Student: The target is a DUF1311 domain-containing protein from Enterobacterales, possibly just one domain of it. Its sequence is: MNHTKIVPSLFVFIPFVLHASNPCSDIKLSAQVFLCSKVTFEHSDSELNNTYKNLLSTVRKEYSTQPDLAVEYIEKIKSSQRAWLNFRDANCAVYSFQIDEKSQAYDTAMYSCKNDMTRERIEGLKDILAQ

The starting design, a 94-residue minibinder, is: SELEKLDKLIVKRIGKVPKNSKLYKVLLIFAMVVQDAPEPNISEKTKKAFKNALEEFMKAKDESAKEILESLEKFLKKNNKELYEILKEAKKKQ

Predicted starting complex, target first:
Amino acid sequence: MNHTKIVPSLFVFIPFVLHASNPCSDIKLSAQVFLCSKVTFEHSDSELNNTYKNLLSTVRKEYSTQPDLAVEYIEKIKSSQRAWLNFRDANCAVYSFQIDEKSQAYDTAMYSCKNDMTRERIEGLKDILAQ
Amino acid sequence: SELEKLDKLIVKRIGKVPKNSKLYKVLLIFAMVVQDAPEPNISEKTKKAFKNALEEFMKAKDESAKEILESLEKFLKKNNKELYEILKEAKKKQ
Repeated sequence: MNHTKIVPSLFVFIPFVLHASNPCSDIKLSAQVFLCSKVTFEHSDSELNNTYKNLLSTVRKEYSTQPDLAVEYIEKIKSSQRAWLNFRDANCAVYSFQIDEKSQAYDTAMYSCKNDMTRERIEGLKDILAQ
Repeated sequence: SELEKLDKLIVKRIGKVPKNSKLYKVLLIFAMVVQDAPEPNISEKTKKAFKNALEEFMKAKDESAKEILESLEKFLKKNNKELYEILKEAKKKQ
């Protein structure tokens, strides 16, 4: 199907576009497995960043009259997050070790592992928020 | 093509298993092996990964296992005798 001249197209490749908007639905091709894992991780990583920023903002608000405590708490949260990010990368390299690093399957395994760990961490940060 | 049919069979199963499961990783290794098999000089790391993935897959007793293993065997017999022999050895241990 060719849409080269008619509408200022939001997408150049119409047949692929309808399924590309959700790469995790109706997986039939290896490229879709990879893309689904990548997009899924990108979404959870974005949610992690937002949850982390919300946590820092909440601490600042809750400790607004005790700024030295706010600084101290925030520094511990930041340190915890850096250590966890390093652990995520290392743990997923162990998970994916058997797969050739040059293969698309390696990247797929890395994204899937990172996504699972990231979703768990988001819940952990939300538990801190709820306090 | 035989490659395309086998790849589709594996990918269909991948889309239905939990993404952080051992079975998911096993099926990813099979997908990698299918793509690599026609190429010369399969690495020792890949051969070990394939052997381990076959053992895990056969222990899992997945309902798709008969169809996937039969298709994989036919494909490897034509395309990579070394990987084919690895599959045959894993089947003997069952």

Where on the target does it sit?

Tutor: The site spans helices and loops. One part includes target K28, L29, S30 and V33. Another runs from target Y95 through the loop carrying Q98, I99 and D100 to a helical face with T108, A109, S112 and D116. Every structure and binding effect we discuss is computed, not measured. Each trial makes a replacement in the binder and is compared with the reference, the best design so far.

Student: What does L28K do?

Tutor: It gives a far poorer predicted binder. Binder L28, in helix 2, rests against target T108 and A109, whereas the lysine variant cannot be placed reliably. Burying a charge against these small, uncharged residues is probably costly.

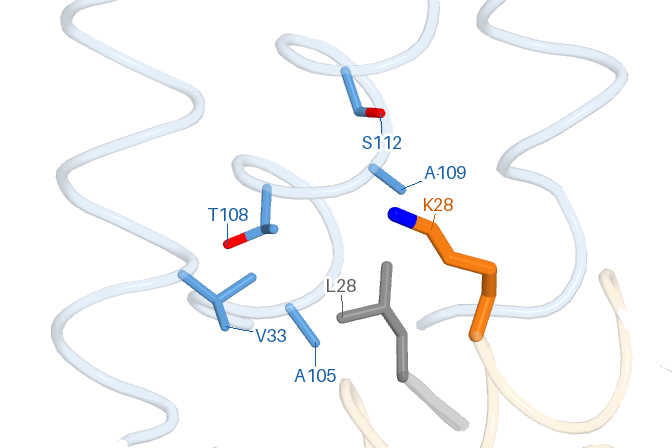
L28K near target T108 and A109, with the old side chain gray, the new one orange and target residues blue. Only one of the repeated predictions is pictured each time, with dashes for its possible hydrogen bonds; a bond that most other predictions lack is treated as absent in the text.

Student: And M32L, further along that helix?

Tutor: The modelled interaction is essentially unchanged. Methionine touches target I99, D100 and S103, while leucine keeps only S103. The shorter hydrophobic side chain seems tolerated, but the starting design remains the reference.

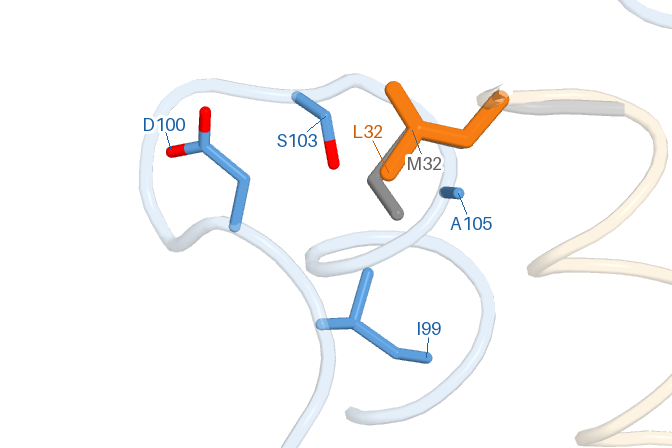
M32L with target I99, D100 and S103.

Student: How does N20D fare?

Tutor: It performs about the same in silico. In a binder loop, N20 lies against target D116 and hydrogen-bonds to it. Aspartate instead puts like charges close together. The contacts don't explain why this goes unpenalized.

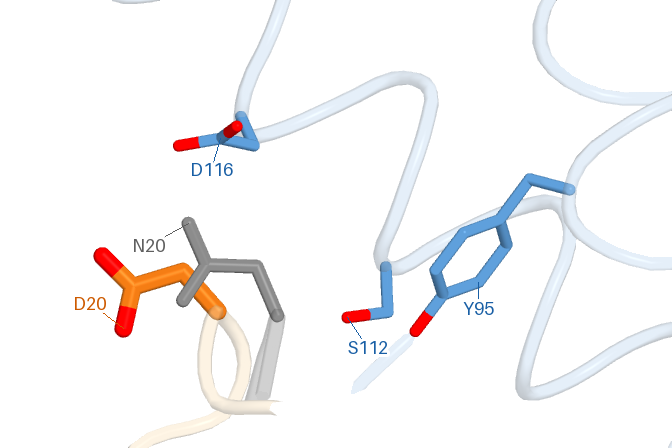
N20D with target Y95, S112 and D116.

Student: What about L28T?

Tutor: The modelled interaction gets much weaker, and no dependable binding arrangement emerges. Threonine is shorter and more polar than leucine, so it presumably cannot reproduce the packing against target T108 and A109. Charge alone therefore cannot account for this position's sensitivity.

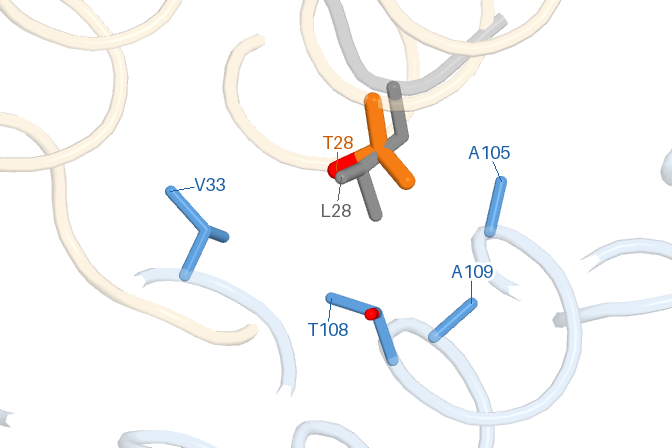
L28T with target V33, A105, T108 and A109.

Student: What happens with K8D, in helix 1?

Tutor: Predicted binding hardly moves. Lysine and aspartate both merely graze target K28, which may be why reversing the charge matters so little.

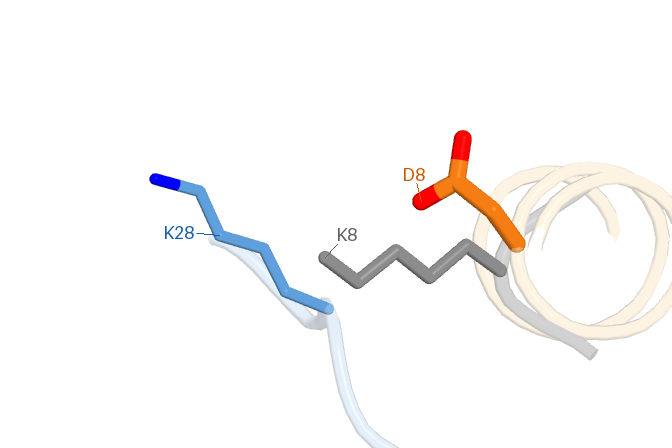
K8D beside target K28.

Student: And K25P, in helix 2?

Tutor: It is on a par with the reference in silico. Lysine leans on target Y95 and hydrogen-bonds to its backbone, while proline keeps only the packing. Binder K19 also loses its backbone hydrogen bond to target S112, and binder N20 its packing against target D116. Binder N52 gains a hydrogen bond to target Q98, which may offset those losses.

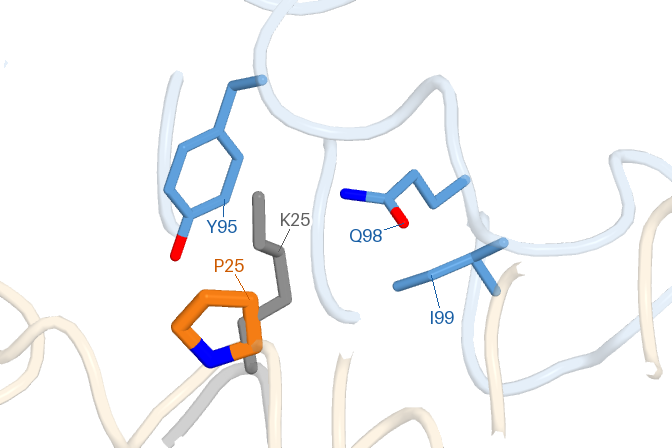
K25P with target Y95, Q98 and I99.

Student: What comes of D36Q?

Tutor: It is a better predicted binder and becomes the reference. Binder D36, in helix 2, sits close to target D100, and both are negatively charged. Glutamine is neutral and hydrogen-bonds to that aspartate, so the gain probably comes from turning a repulsion into an attraction.

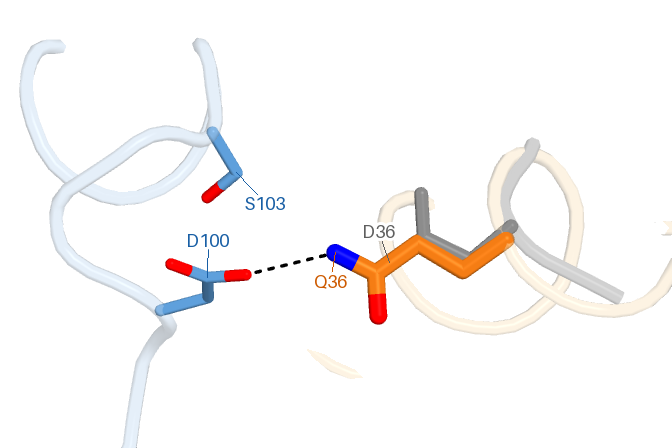
D36Q with target D100 and S103.

Student: With D36Q carried forward, what does K12V do?

Tutor: It underperforms badly in silico. Binder K12, in helix 1, only brushes target I27, yet the valine variant has no trustworthy placement. So faint a contact doesn't explain the drop. Valine is less suited to helices and might disturb the binder itself.

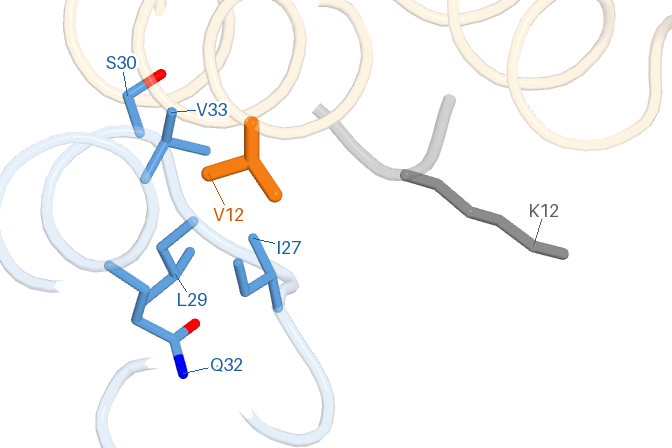
K12V laid onto the earlier design's pose, with target I27, L29, S30 and V33.

Student: How about I29E?

Tutor: The modelled interaction gets weaker. From helix 2, both isoleucine and glutamate lie against target I99. The contact survives, but a charged carboxylate is likely a poor partner for that hydrophobic side chain.

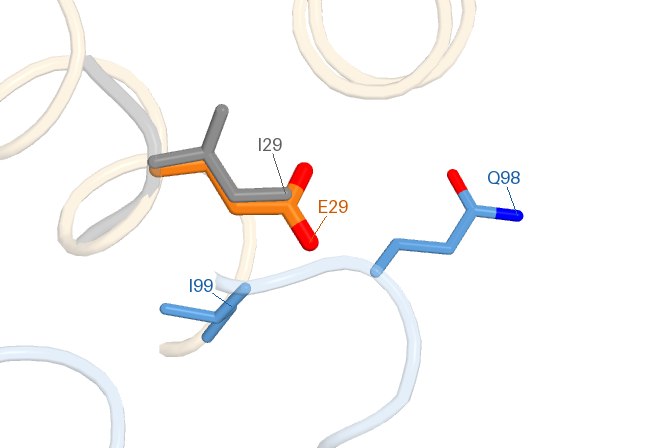
I29E with target Q98 and I99.

Student: And M32I?

Tutor: This is a much poorer predicted binder. Isoleucine keeps methionine's contacts with target I99 and S103 but trades D100 for A105. Binder L28 and K45 gain packing against target A105 and F97, respectively, while binder V11 loses target V33. Leucine also gives up target D100 and is tolerated, albeit before D36Q, so that loss alone is an unconvincing cause. Isoleucine's branch next to the backbone may fit this helical position poorly.

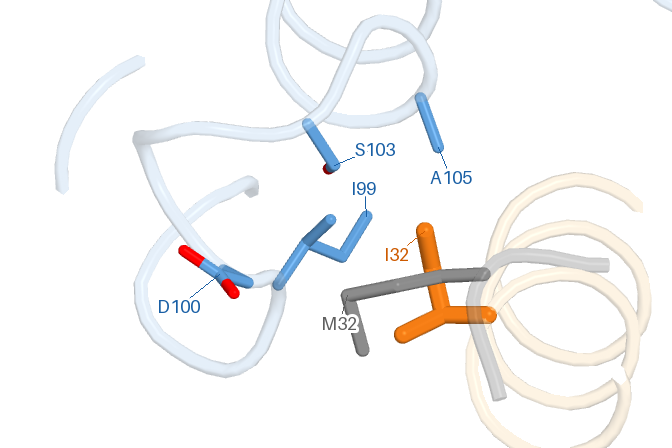
M32I with target I99, D100, S103 and A105.

Student: What does K8Y give?

Tutor: There is no appreciable change in predicted binding. Lysine skims target K28 and L29, whereas tyrosine settles against target K28. The closer contact apparently adds little.

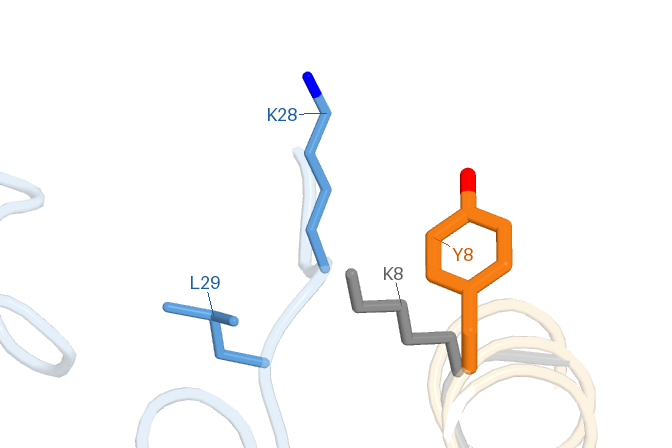
K8Y with target K28 and L29.

Student: And K8N?

Tutor: It roughly matches the reference in silico. Asparagine, like lysine, makes only glancing contact with target K28 and L29, suggesting a peripheral position. Binder K45 picks up packing against target F97 without evident benefit.

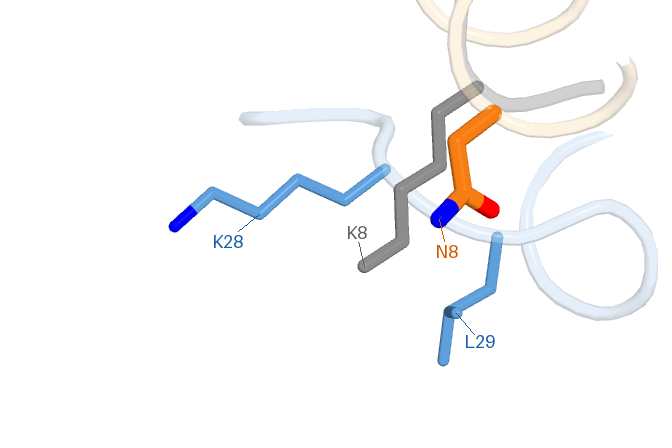
K8N with target K28 and L29.

Student: How does L28S turn out?

Tutor: It is a far poorer predicted binder, and its position on the target is uncertain. Small, polar serine probably cannot cover target T108 and A109 as leucine does. Together with lysine and threonine, it points to a need for hydrophobic bulk here.

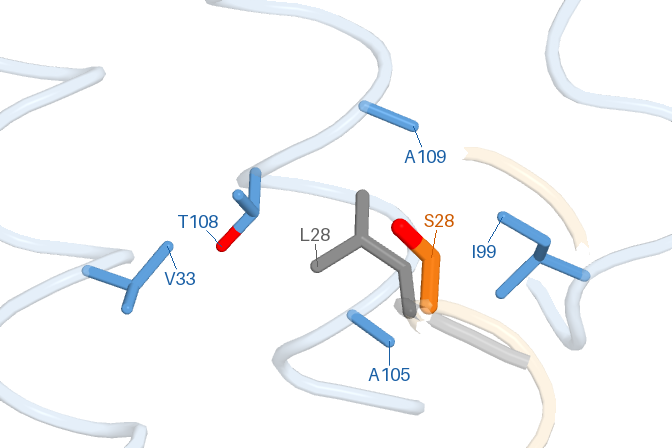
L28S with target I99, A105, T108 and A109.

Student: What about D7W, in helix 1?

Tutor: It underperforms in silico. Aspartate hydrogen-bonds to target S30, while tryptophan only rests against it, and binder V11 loses contact with target V33. A small polar partner seems to suit that serine better than a bulky ring.

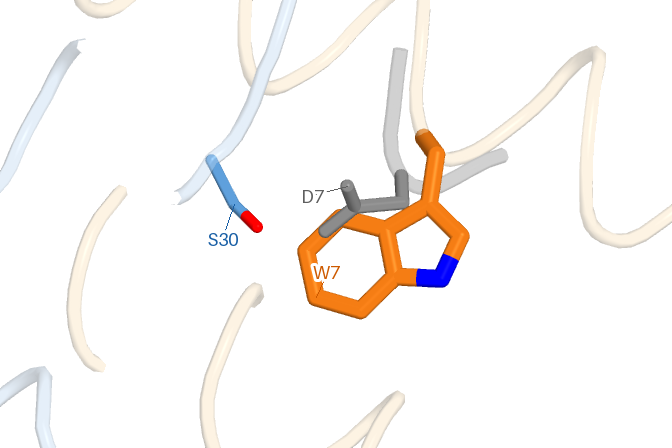
D7W beside target S30.

Student: What happens with L28F?

Tutor: The modelled interaction holds steady, so the reference keeps leucine. Phenylalanine retains target T108 and A109 and also reaches I99. Binder E4 and D7 gain packing against target L29, and D7 a hydrogen bond to the backbone of target S30. In exchange, binder I14 and N20 lose their packing against target V33 and D116, respectively, and binder K19 its backbone hydrogen bond to target S112. The tolerance fits a preference for a large hydrophobic side chain.

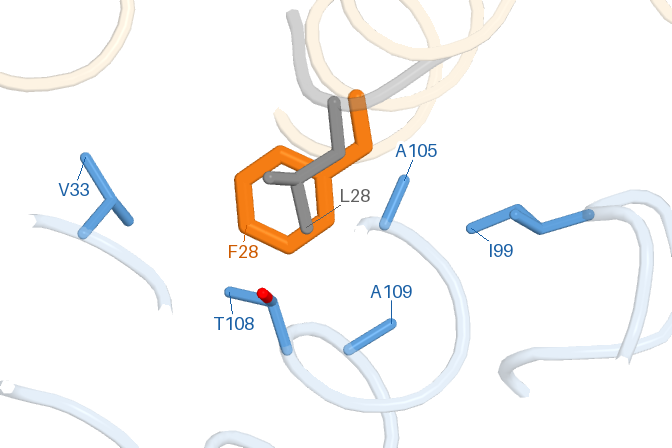
L28F with target I99, T108 and A109.

Student: And K45Y, in helix 3?

Tutor: That makes a poorer predicted binder. Lysine hydrogen-bonds to the backbone of target F97 and lies against Q98. Tyrosine does both and adds a hydrogen bond to the backbone of target I99, while binder V11 loses target V33. The local contacts don't explain the decline, though losing lysine's charge or flexibility could matter.

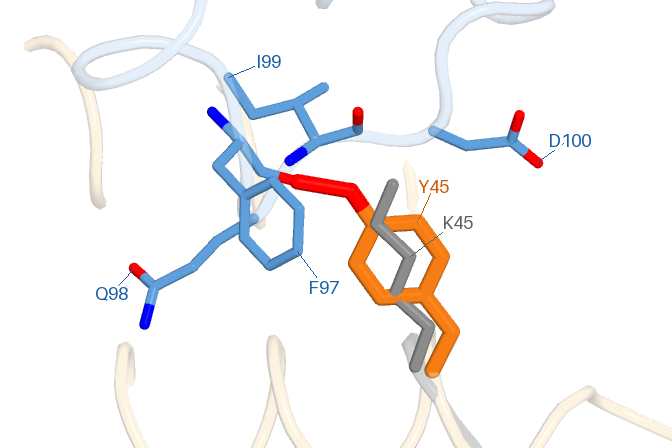
K45Y with target F97, Q98 and I99.

Student: What does V11A do?

Tutor: The modelled interaction gets stronger, and D36Q+V11A becomes the reference. Valine, in helix 1, touches target I27, K28, L29, S30 and V33, whereas alanine touches only L29. Binder K8 now packs against target L29 and binder K45 against target F97, although binder N20 loses its packing with target D116. The smaller, helix-friendly alanine may let the binder seat more comfortably.

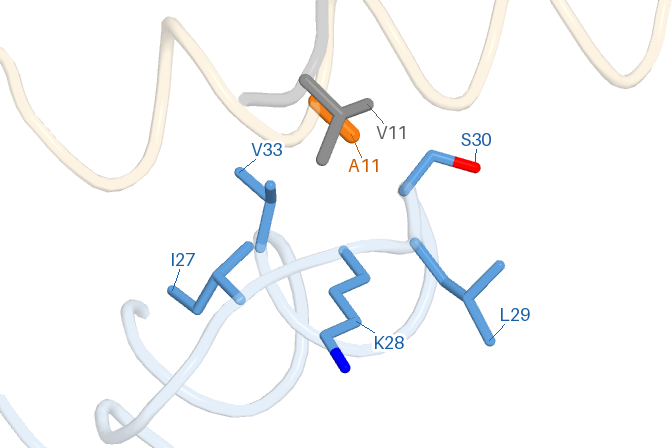
V11A with target I27, K28, L29, S30 and V33.

Student: How does K19Q fare on that background?

Tutor: It outperforms the reference in silico and is carried forward. In the binder loop, K19 makes a backbone hydrogen bond to target S112. Glutamine lacks that bond and only grazes target C36, S37, T40 and S112, while binder N20 regains its packing against target D116. The loop may settle more favorably, but the contacts offer no clear explanation.

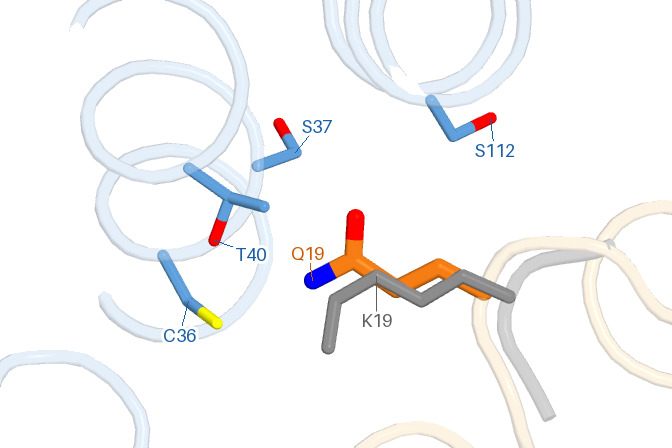
K19Q with target C36, S37, T40 and S112.

Student: And K8E?

Tutor: Predicted binding stays about level, so the reference keeps lysine. Both side chains rest against target L29, probably through their hydrocarbon portions, which would make the charge at the tip unimportant.

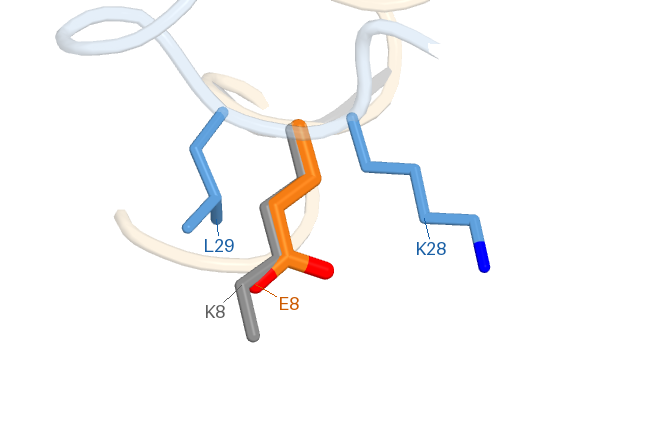
K8E with target K28 and L29.

Student: Which design is best overall?

Tutor: The one with V11A+K19Q+D36Q. It is a far better predicted binder than the starting design, and its interface is modelled with confidence. Its sequence is: SELEKLDKLIAKRIGKVPQNSKLYKVLLIFAMVVQQAPEPNISEKTKKAFKNALEEFMKAKDESAKEILESLEKFLKKNNKELYEILKEAKKKQ

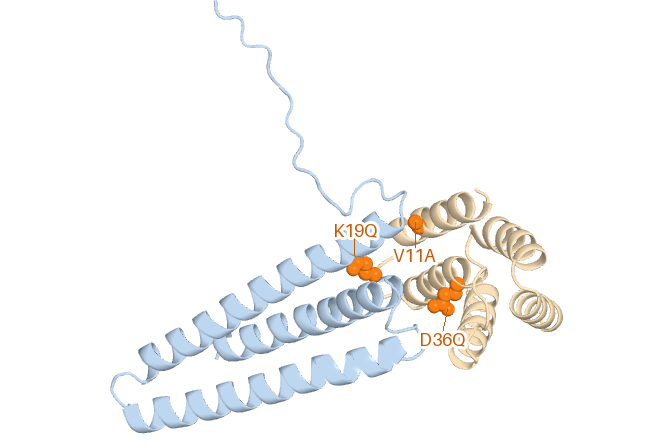
The whole final complex, with the target pale blue, the binder pale orange and the side chains from V11A+K19Q+D36Q as orange spheres.

Student: So what does this target want from a binder?

Tutor: The predictions favor a hydrophobic face on helix 2. Binder position 28 does best with leucine or phenylalanine against target T108 and A109, and position 29 with isoleucine against target I99. Position 32 accepts methionine or, in the starting design, leucine.

Around that face, they favor polar partners: binder Q36 for target D100, binder D7 for target S30, and binder K45 for the backbone of target F97. They also prefer a small alanine at binder position 11 and glutamine at 19, while position 8 tolerates every replacement tried. Binder I14, Y24 and A49 contact the target too, but no trial tests them.

The choices they disfavor in the binder are a charged or small polar residue at 28, a negative charge at 29 or 36, isoleucine at 32, valine at 12, and the bulky aromatics tried at 7 and 45. Matching chemistry and size appears to matter more to predicted binding than simply adding contacts.